# Tuning a nanobody against a Microvirga DUF3806 protein

The starting design is a nanobody whose three binding loops, or CDRs, rest on a largely helical face of its target, a DUF3806 domain-containing protein from Microvirga. All structures and binding outcomes here are computed, not measured.

Target: MWFRRNQERALRSLLSRIEAASEPTNNLVAEVLQQACPRLQAAPKPNDLVRRLIAAEAWVDLGFWLIGWELPDWVIHRLSCDDRRWTCSICVRGLAINWIEDVAEFQHDNPSLAILGALVQAQLRKIQGPVPSNVTPFRRTGRRGTNRVSNDAER

Starting binder: QVQLVESGGGMVQPGGSLRLSCAASGFTYSVLYESWVRRAPGKGPEWVSVIFYSGRFTSYADSVEGRFTISRDNAKNTLYLQMNSLKPEDTALYYCARAPFGGPGGLPSYWGQGTQVTVSS

The predicted pose of the binder on its target:
């Protein structure tokens, strides 16, 4: 329990730093790689594609790649911008429609940070585990019109 | 039904050029990246080139950088590989591949059947 609490605290701190940043920096991205990318960190060699993405400052592309690598059972549910505010939502692939409300979501003025924040949020949720006695409302966000940004918009 | 079909392979002498095409159809979702992968006789798959979702990031294996150029035409839903200054070492079966968002381990999930490139005197 002590190790899990420390990791949870680290991820919450990282989320706060992402929220406070105006744009991605190499230091902030390095923290995301170190704290929220355990599959990448377990690799025996540095990933050449990740290194090249960082060198090119291709932060949106890097963020999407990291989600695919670290969360292979997850998909991008939504990436949309409303009033200069980006929302990135990701969820587990193949869940029934009534499970779509189990979404890791993050908002930011910068799209790369919205994507990286969603990754960190998903990792934080995985550590906390399911909360079986916690009956959620029927709909978390259900009535408002969602932009067709998820899989439908990606065609 | 999702399909990737490569074309443009053939035989060419060292120093020559070829342009490979990969026509995609049946995809209902966006892809994270598209790539070219090759397999020489008796060898495993070797990554050649990649173009990402934004279209702004491209990267090449060291062995082909400066000689090969990846591009795409979104209106035709077609990926290209322009291969110049070809060498015998470039002889291989060339595949195009696509990685959807949220694919397993960030690896390509869709592959074509390949087109043969042979570089010999």
């Amino acid at each position: 329990m002590w190790f899990r609490r420390n990791q949870e605290r680290a991820l919450r701190s990282l989320l706060s730093r992402i929220e406070a940043a105006s744009e991605p920096t190499n230091n902030l991205v390095a923290e995301v790689l170190q704290q929220a990318c355990p599959r990448l960190q377990a690799a025996p060699k540095p990933n050449d594609l990740v290194r090249r993405l960082i060198a090119a400052e291709a932060w949106v592309d890097l963020g999407f790649w990291l989600i695919g690598w670290e969360l292979p059972d997850w998909v991008i549910h939504r990436l949309s911008c409303d009033d200069r505010r980006w929302t990135c939502s990701i969820c587990v692939r193949g869940l029934a429609i009534n499970w779509i409300e189990d979404v890791a979501e993050f908002q930011h003025d910068n799209p790369s940070l919205a994507i990286l924040g969603a990754l960190v949020q998903a990792q934080l949720r995985k550590i906390q585990g399911p909360v079986p006695s916690n009956v959620t409302p029927f709909r978390r966000t259900g009535r408002r019109g969602t932009n067709r940004v998820s899989n439908d918009a990606e065609r | 039904q999702v399909q990737l079909v490569e074309s443009g392979g053939g035989m060419v002498q060292p120093g020559g050029s070829l342009r490979l095409s990969c026509a995609a159809s049946g995809f209902t979702y966006s892809v994270l990246y598209e790539s070219w992968v090759r397999r020489a006789p008796g060898k495993g798959p070797e990554w050649v080139s990649v173009i990402f979702y934004s279209g702004r990031f491209t990267s090449y294996a060291d062995s082909v950088e400066g000689r090969f150029t990846i591009s795409r035409d979104n209106a035709k839903n077609t990926l290209y590989l322009q291969m110049n200054s070809l060498k015998p070492e470039d002889t291989a079966l060339y595949y195009c591949a696509r990685a959807p968002f949220g694919g397993p381990g960030g690896l390509p999930s869709y592959w074509g059947q390949g087109t043969q490139v042979t570089v010999s005197s």

Numbering is sequential along each chain, rather than by antibody convention. The binder's Leu32, Tyr33, Phe52, Tyr53 and Phe101 gather around the target's aromatic pair, Phe64 and Trp65. Binder Phe57 covers a patch around target Leu53, while binder Ser54 hydrogen-bonds to target Asp61. Each round is compared with the parent, the best design so far.

## Round 1: Gly105→Ile

Q: Gly105 in CDR3 grazes target Gly68, Trp69 and Pro72. How would isoleucine shift binding?

A: Probably very little, so the parent stays. Ile105 meets target Trp65, but the binder moves and loses other contacts, including a salt bridge to target Arg52, perhaps cancelling the benefit.

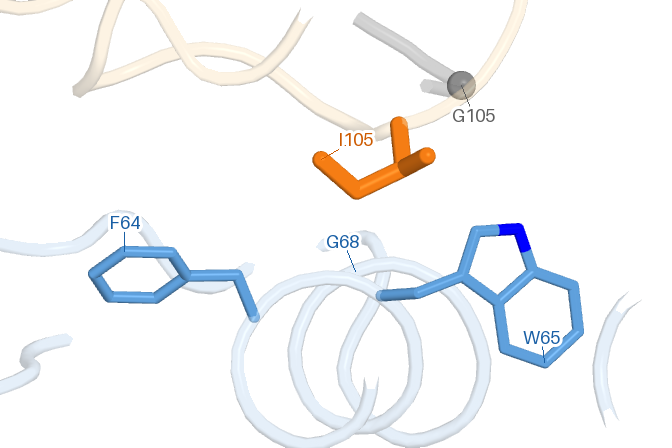
Gly105→Ile near target Phe64, Trp65 and Gly68, with the old residue gray, the new orange and the target blue. Here and below, any dashes link polar atoms that lie close in one sampled model; some don't hold up in repeat predictions, and the text doesn't count them.

## Round 2: Ser30→His

Q: Ser30 in CDR1 makes no consistent target contact. Does histidine undermine the parent's binding?

A: Yes, the prediction is worse. No reliable pose emerges, leaving the cause unclear.

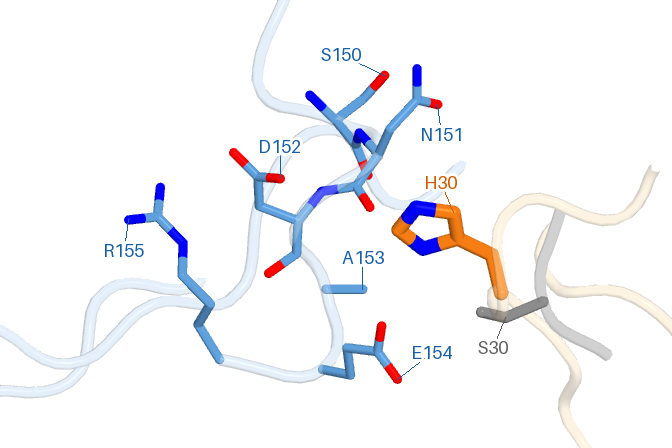
Ser30→His beside target Ser150 through Arg155.

## Round 3: Tyr53→Ala + Phe101→Ala

Q: Tyr53 in CDR2 and Phe101 in CDR3 both lean on target Phe64, and Phe101 also meets Ile76. Would two alanines keep, gain or lose binding?

A: They would likely lose binding, and the pose is uncertain. Removing both rings may strip too much hydrophobic contact, though neither mutation can be blamed alone.

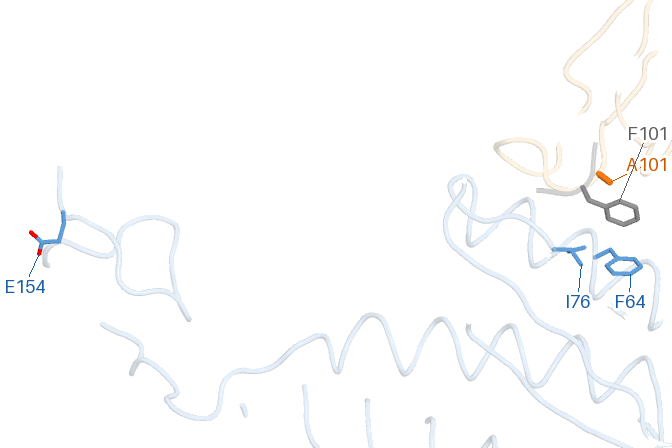
Phe101→Ala with target Phe64, Ile76 and Glu154.

## Round 4: Phe101→Lys

Q: Does the binder hold more tightly with lysine replacing Phe101 against target Phe64 and Ile76?

A: No, it is predicted to hold less tightly, with no dependable pose. A charge probably suits this nonpolar patch poorly.

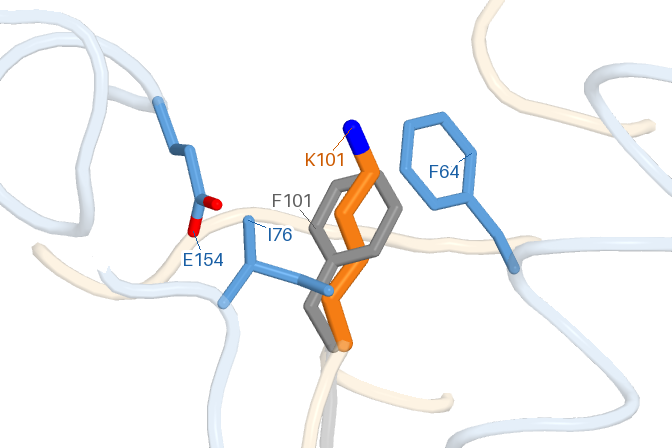
Phe101→Lys, overlaid on the parent's pose, with target Phe64, Ile76 and Glu154.

## Round 5: Gly103→Asp

Q: Gly103 in CDR3 skims target Gly68, Pro72 and Arg93. If I ordered the aspartate variant, should I expect better or worse binding?

A: Expect worse. Its placement is unresolved, so any penalty from added charge or lost flexibility is conjecture.

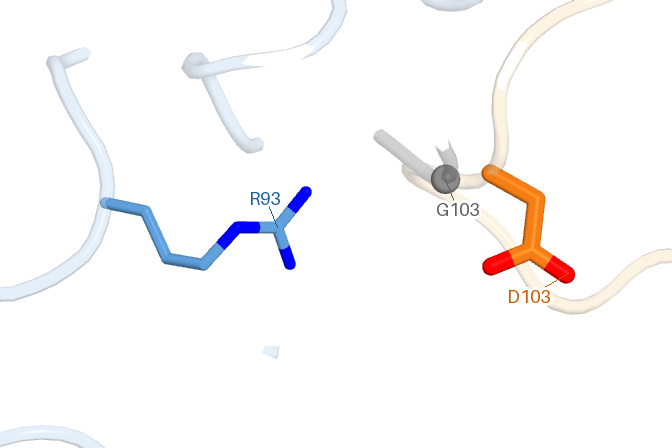
Gly103→Asp with target Arg93.

## Round 6: Leu32→Met + Tyr53→Leu

Q: Leu32 in CDR1 contacts target Phe64 and Trp65, and binder Tyr53 also meets Phe64. How would methionine and leucine, respectively, shift binding?

A: It would probably stay level, and neither is kept. Met32 preserves its contacts, while Leu53 only brushes target Asp61 and Phe64. Together, these hydrophobic replacements seem tolerable.

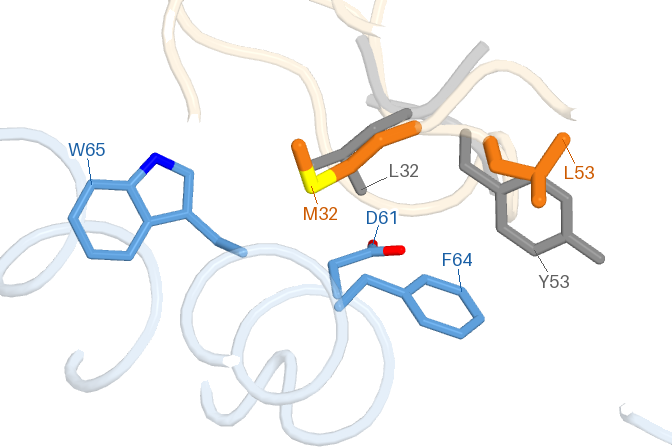
Leu32→Met + Tyr53→Leu with target Asp61, Phe64 and Trp65.

## Round 7: Leu32→Gln + Phe52→Trp

Q: Leu32 touches the target's aromatic pair, and Phe52 in CDR2 lies against target Leu49, Leu53, Asp61 and Trp65. Do glutamine and tryptophan undermine that fit?

A: Yes, predicted binding falls, without a convincing pose. Polarity at 32, bulk at 52 or both could be responsible.

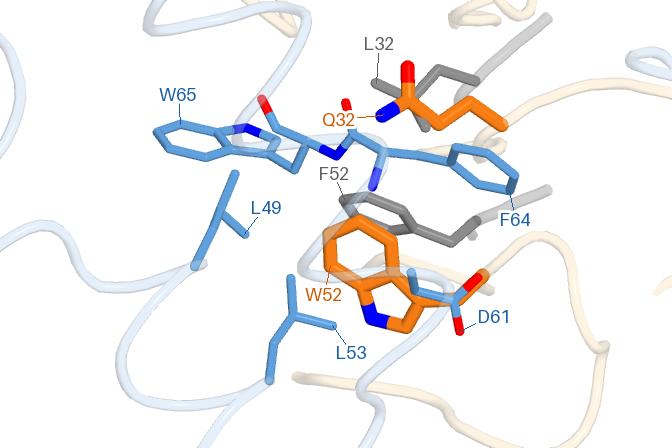
Leu32→Gln + Phe52→Trp with target Leu49, Leu53, Asp61, Phe64 and Trp65.

## Round 8: Phe57→Leu

Q: Phe57 in CDR2 spans target Leu49, Arg52, Leu53, Ala56 and Ala58. Is leucine expected to keep, gain or lose binding?

A: It is likely to lose binding. The pose is doubtful, but leucine may be too small for this patch.

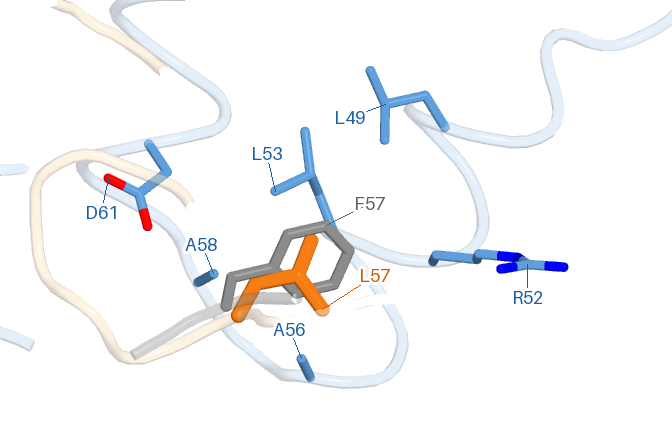
Phe57→Leu with target Leu49, Arg52, Leu53 and Ala56.

## Round 9: Phe57→Ile

Q: Does isoleucine grip that same patch more tightly than Phe57?

A: No, modelled binding is weaker, again with no trustworthy pose. Hydrophobicity alone apparently cannot replace a broad, flat ring.

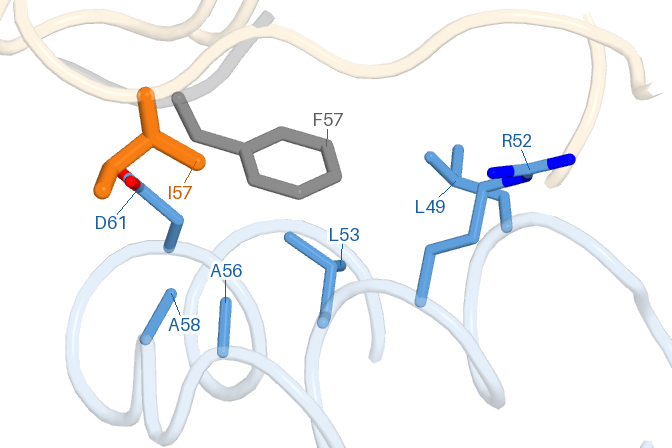
Phe57→Ile with target Leu49, Arg52, Leu53 and Ala56.

## Round 10: Ser30→Ile

Q: Ser30 lacks a steady partner on the target. Would the isoleucine variant be a better or worse one to order?

A: Better: predicted binding improves, and it becomes the parent. Ile30 reaches target Phe64, Ile76 and Val149, a nonpolar cluster that plausibly suits it better than serine or histidine. The binder shifts, gaining hydrogen bonds to target Asp61 and the Glu57 backbone while losing the Arg52 salt bridge.

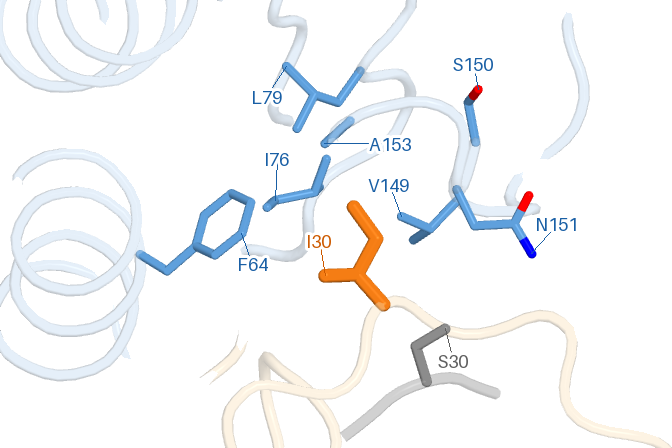
Ser30→Ile with target Phe64, Ile76, Leu79 and Val149.

## Round 11: Phe57→Tyr

Q: Phe57 now rests on target Leu49, Arg52 and Leu53. How would tyrosine shift binding?

A: It would probably strengthen, and the mutation is kept. Tyr57 lies against target Arg52, Leu53 and Ala56 and hydrogen-bonds to Arg52, as binder Ser59 gives up its own bond there. Keeping the ring while adding a hydroxyl seems to suit this partly polar patch.

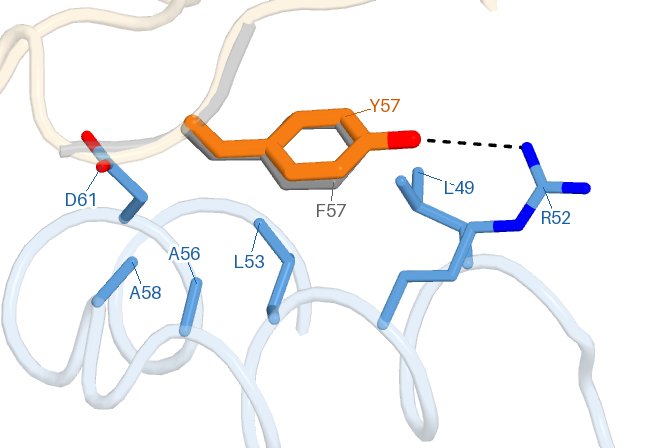
Phe57→Tyr with target Leu49, Arg52, Leu53 and Ala56.

## Round 12: Phe101→Ala

Q: Phe101 now contacts target Phe64, Ile67, Gly68, Val75 and Ile76. Does alanine undermine what the parent does well?

A: No, it is predicted to build on it, and is carried forward. Ala101 retains only target Phe64. The binder resettles, adding packing through Ile30, Leu32 and Phe52 but losing Ile30's contact with target Ile76 and hydrogen bonds to Arg52 and Arg93.

A small nonpolar residue may permit better seating without lysine's charge. Round 3 included this mutation too, but in a different parent and with Tyr53 removed.

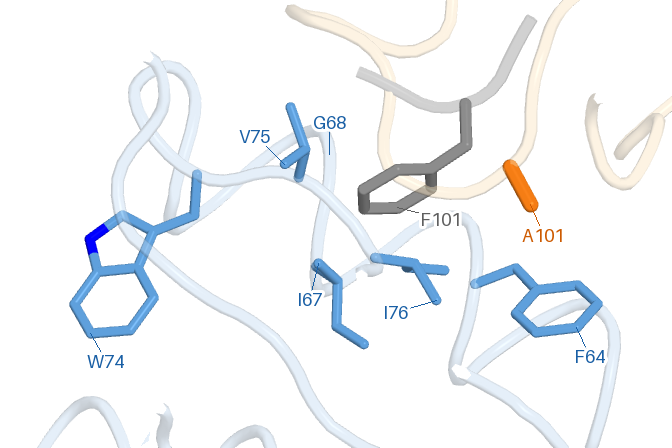
Phe101→Ala with target Phe64, Ile67, Gly68, Val75 and Ile76.

## Round 13: Tyr57→Ala

Q: Tyr57 covers target Leu49, Arg52, Leu53 and Ala56. Should alanine keep, gain or lose binding?

A: It is likely to lose binding. Ala57 hardly reaches the patch, and new hydrogen bonds elsewhere apparently cannot make up for the ring.

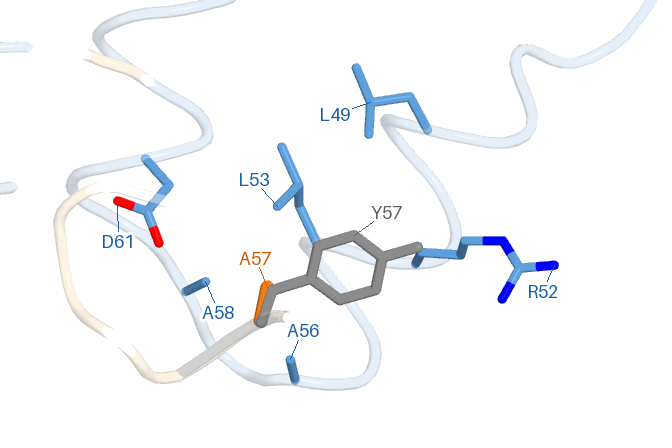
Tyr57→Ala with target Leu49, Arg52, Leu53 and Ala56.

## Round 14: Gly106→Tyr

Q: Gly106 in CDR3 lightly brushes target Trp65. Does the tyrosine variant bind more tightly?

A: No, computed binding is about equal, so glycine stays. Tyr106 meets target Trp69, possibly offset by contacts lost with target Val149 and Ala153.

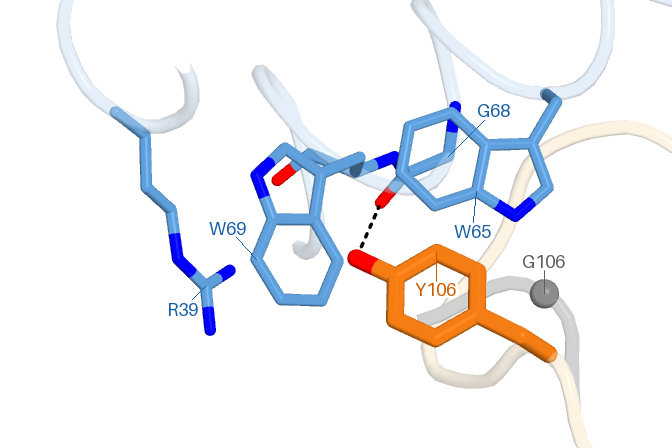
Gly106→Tyr with target Arg39, Trp65, Gly68 and Trp69.

## Round 15: Tyr53→Ala

Q: Tyr53 sits against target Val60, Phe64 and Ala153, and its backbone hydrogen-bonds to Asp61. If I order the alanine variant, is it likely to bind better or worse?

A: Worse; predicted binding drops. The backbone bond survives but the packing disappears, suggesting that the side chain matters and that its loss contributed in round 3.

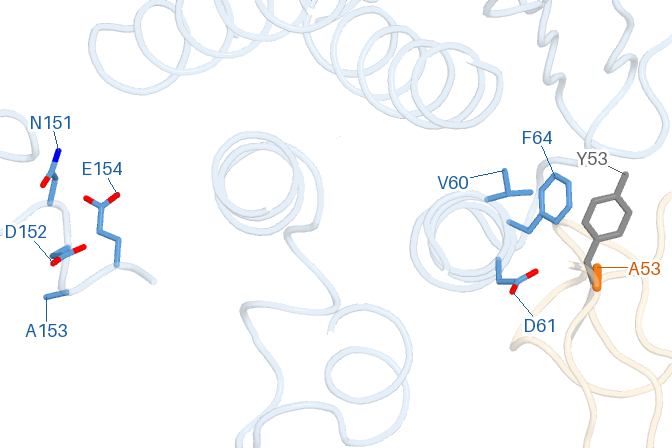
Tyr53→Ala with target Val60, Asp61, Phe64 and Ala153.

## Round 16: Gly103→Trp + Gly105→Pro

Q: Both CDR3 glycines graze target Gly68, and Gly105 also skims Trp69. How would tryptophan and proline shift binding?

A: It would probably strengthen, and both are kept. Pro105 nestles against target Trp65, Gly68 and Trp69, and binder Pro104 gains target Pro72, while Trp103 makes only glancing contact. Replacing flexible glycines may steady the loop, but neither mutation can take sole credit.

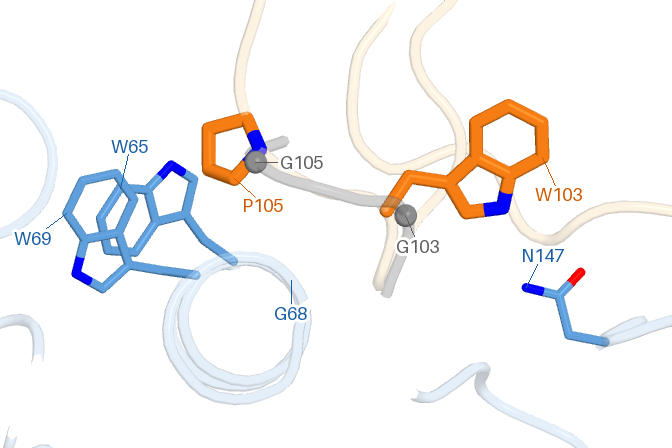
Gly103→Trp + Gly105→Pro with target Trp65, Gly68, Trp69 and Asn147.

## What this target wants

The best design carries Ser30→Ile + Phe57→Tyr + Phe101→Ala + Gly103→Trp + Gly105→Pro. It ranks far above the start in predicted binding, with a confidently modelled interface.

Final binder: QVQLVESGGGMVQPGGSLRLSCAASGFTYIVLYESWVRRAPGKGPEWVSVIFYSGRYTSYADSVEGRFTISRDNAKNTLYLQMNSLKPEDTALYYCARAPAGWPPGLPSYWGQGTQVTVSS

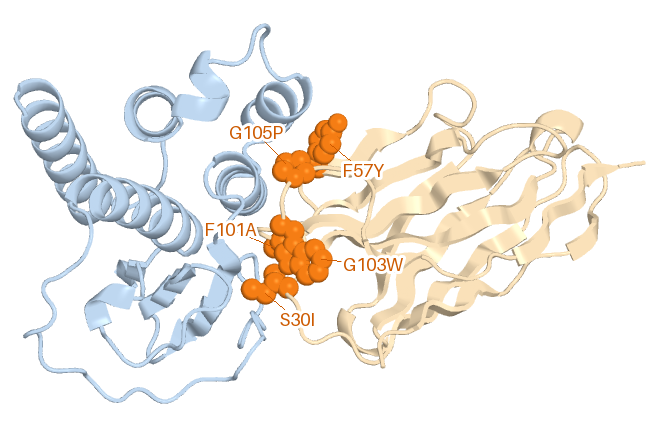
The final complex, with the target pale blue, the binder pale orange and side chains that differ from the start as orange spheres.

The predictions favor hydrophobic coverage around target Phe64 and Trp65: isoleucine at binder position 30, leucine or perhaps methionine at 32, and a substantial side chain such as tyrosine at 53. Binder Phe52 packs beside target Asp61, and Ser54 hydrogen-bonds to it. Position 57 does best with an aromatic ring, preferably tyrosine, over target Arg52, Leu53 and Ala56. With these in place, CDR3 fares best with alanine at 101 and with Trp103 and Pro105 together.

The predictions disfavor histidine at 30, alanine at 53, aliphatic residues at 57, lysine at 101, aspartate at 103, and Gln32 paired with Trp52.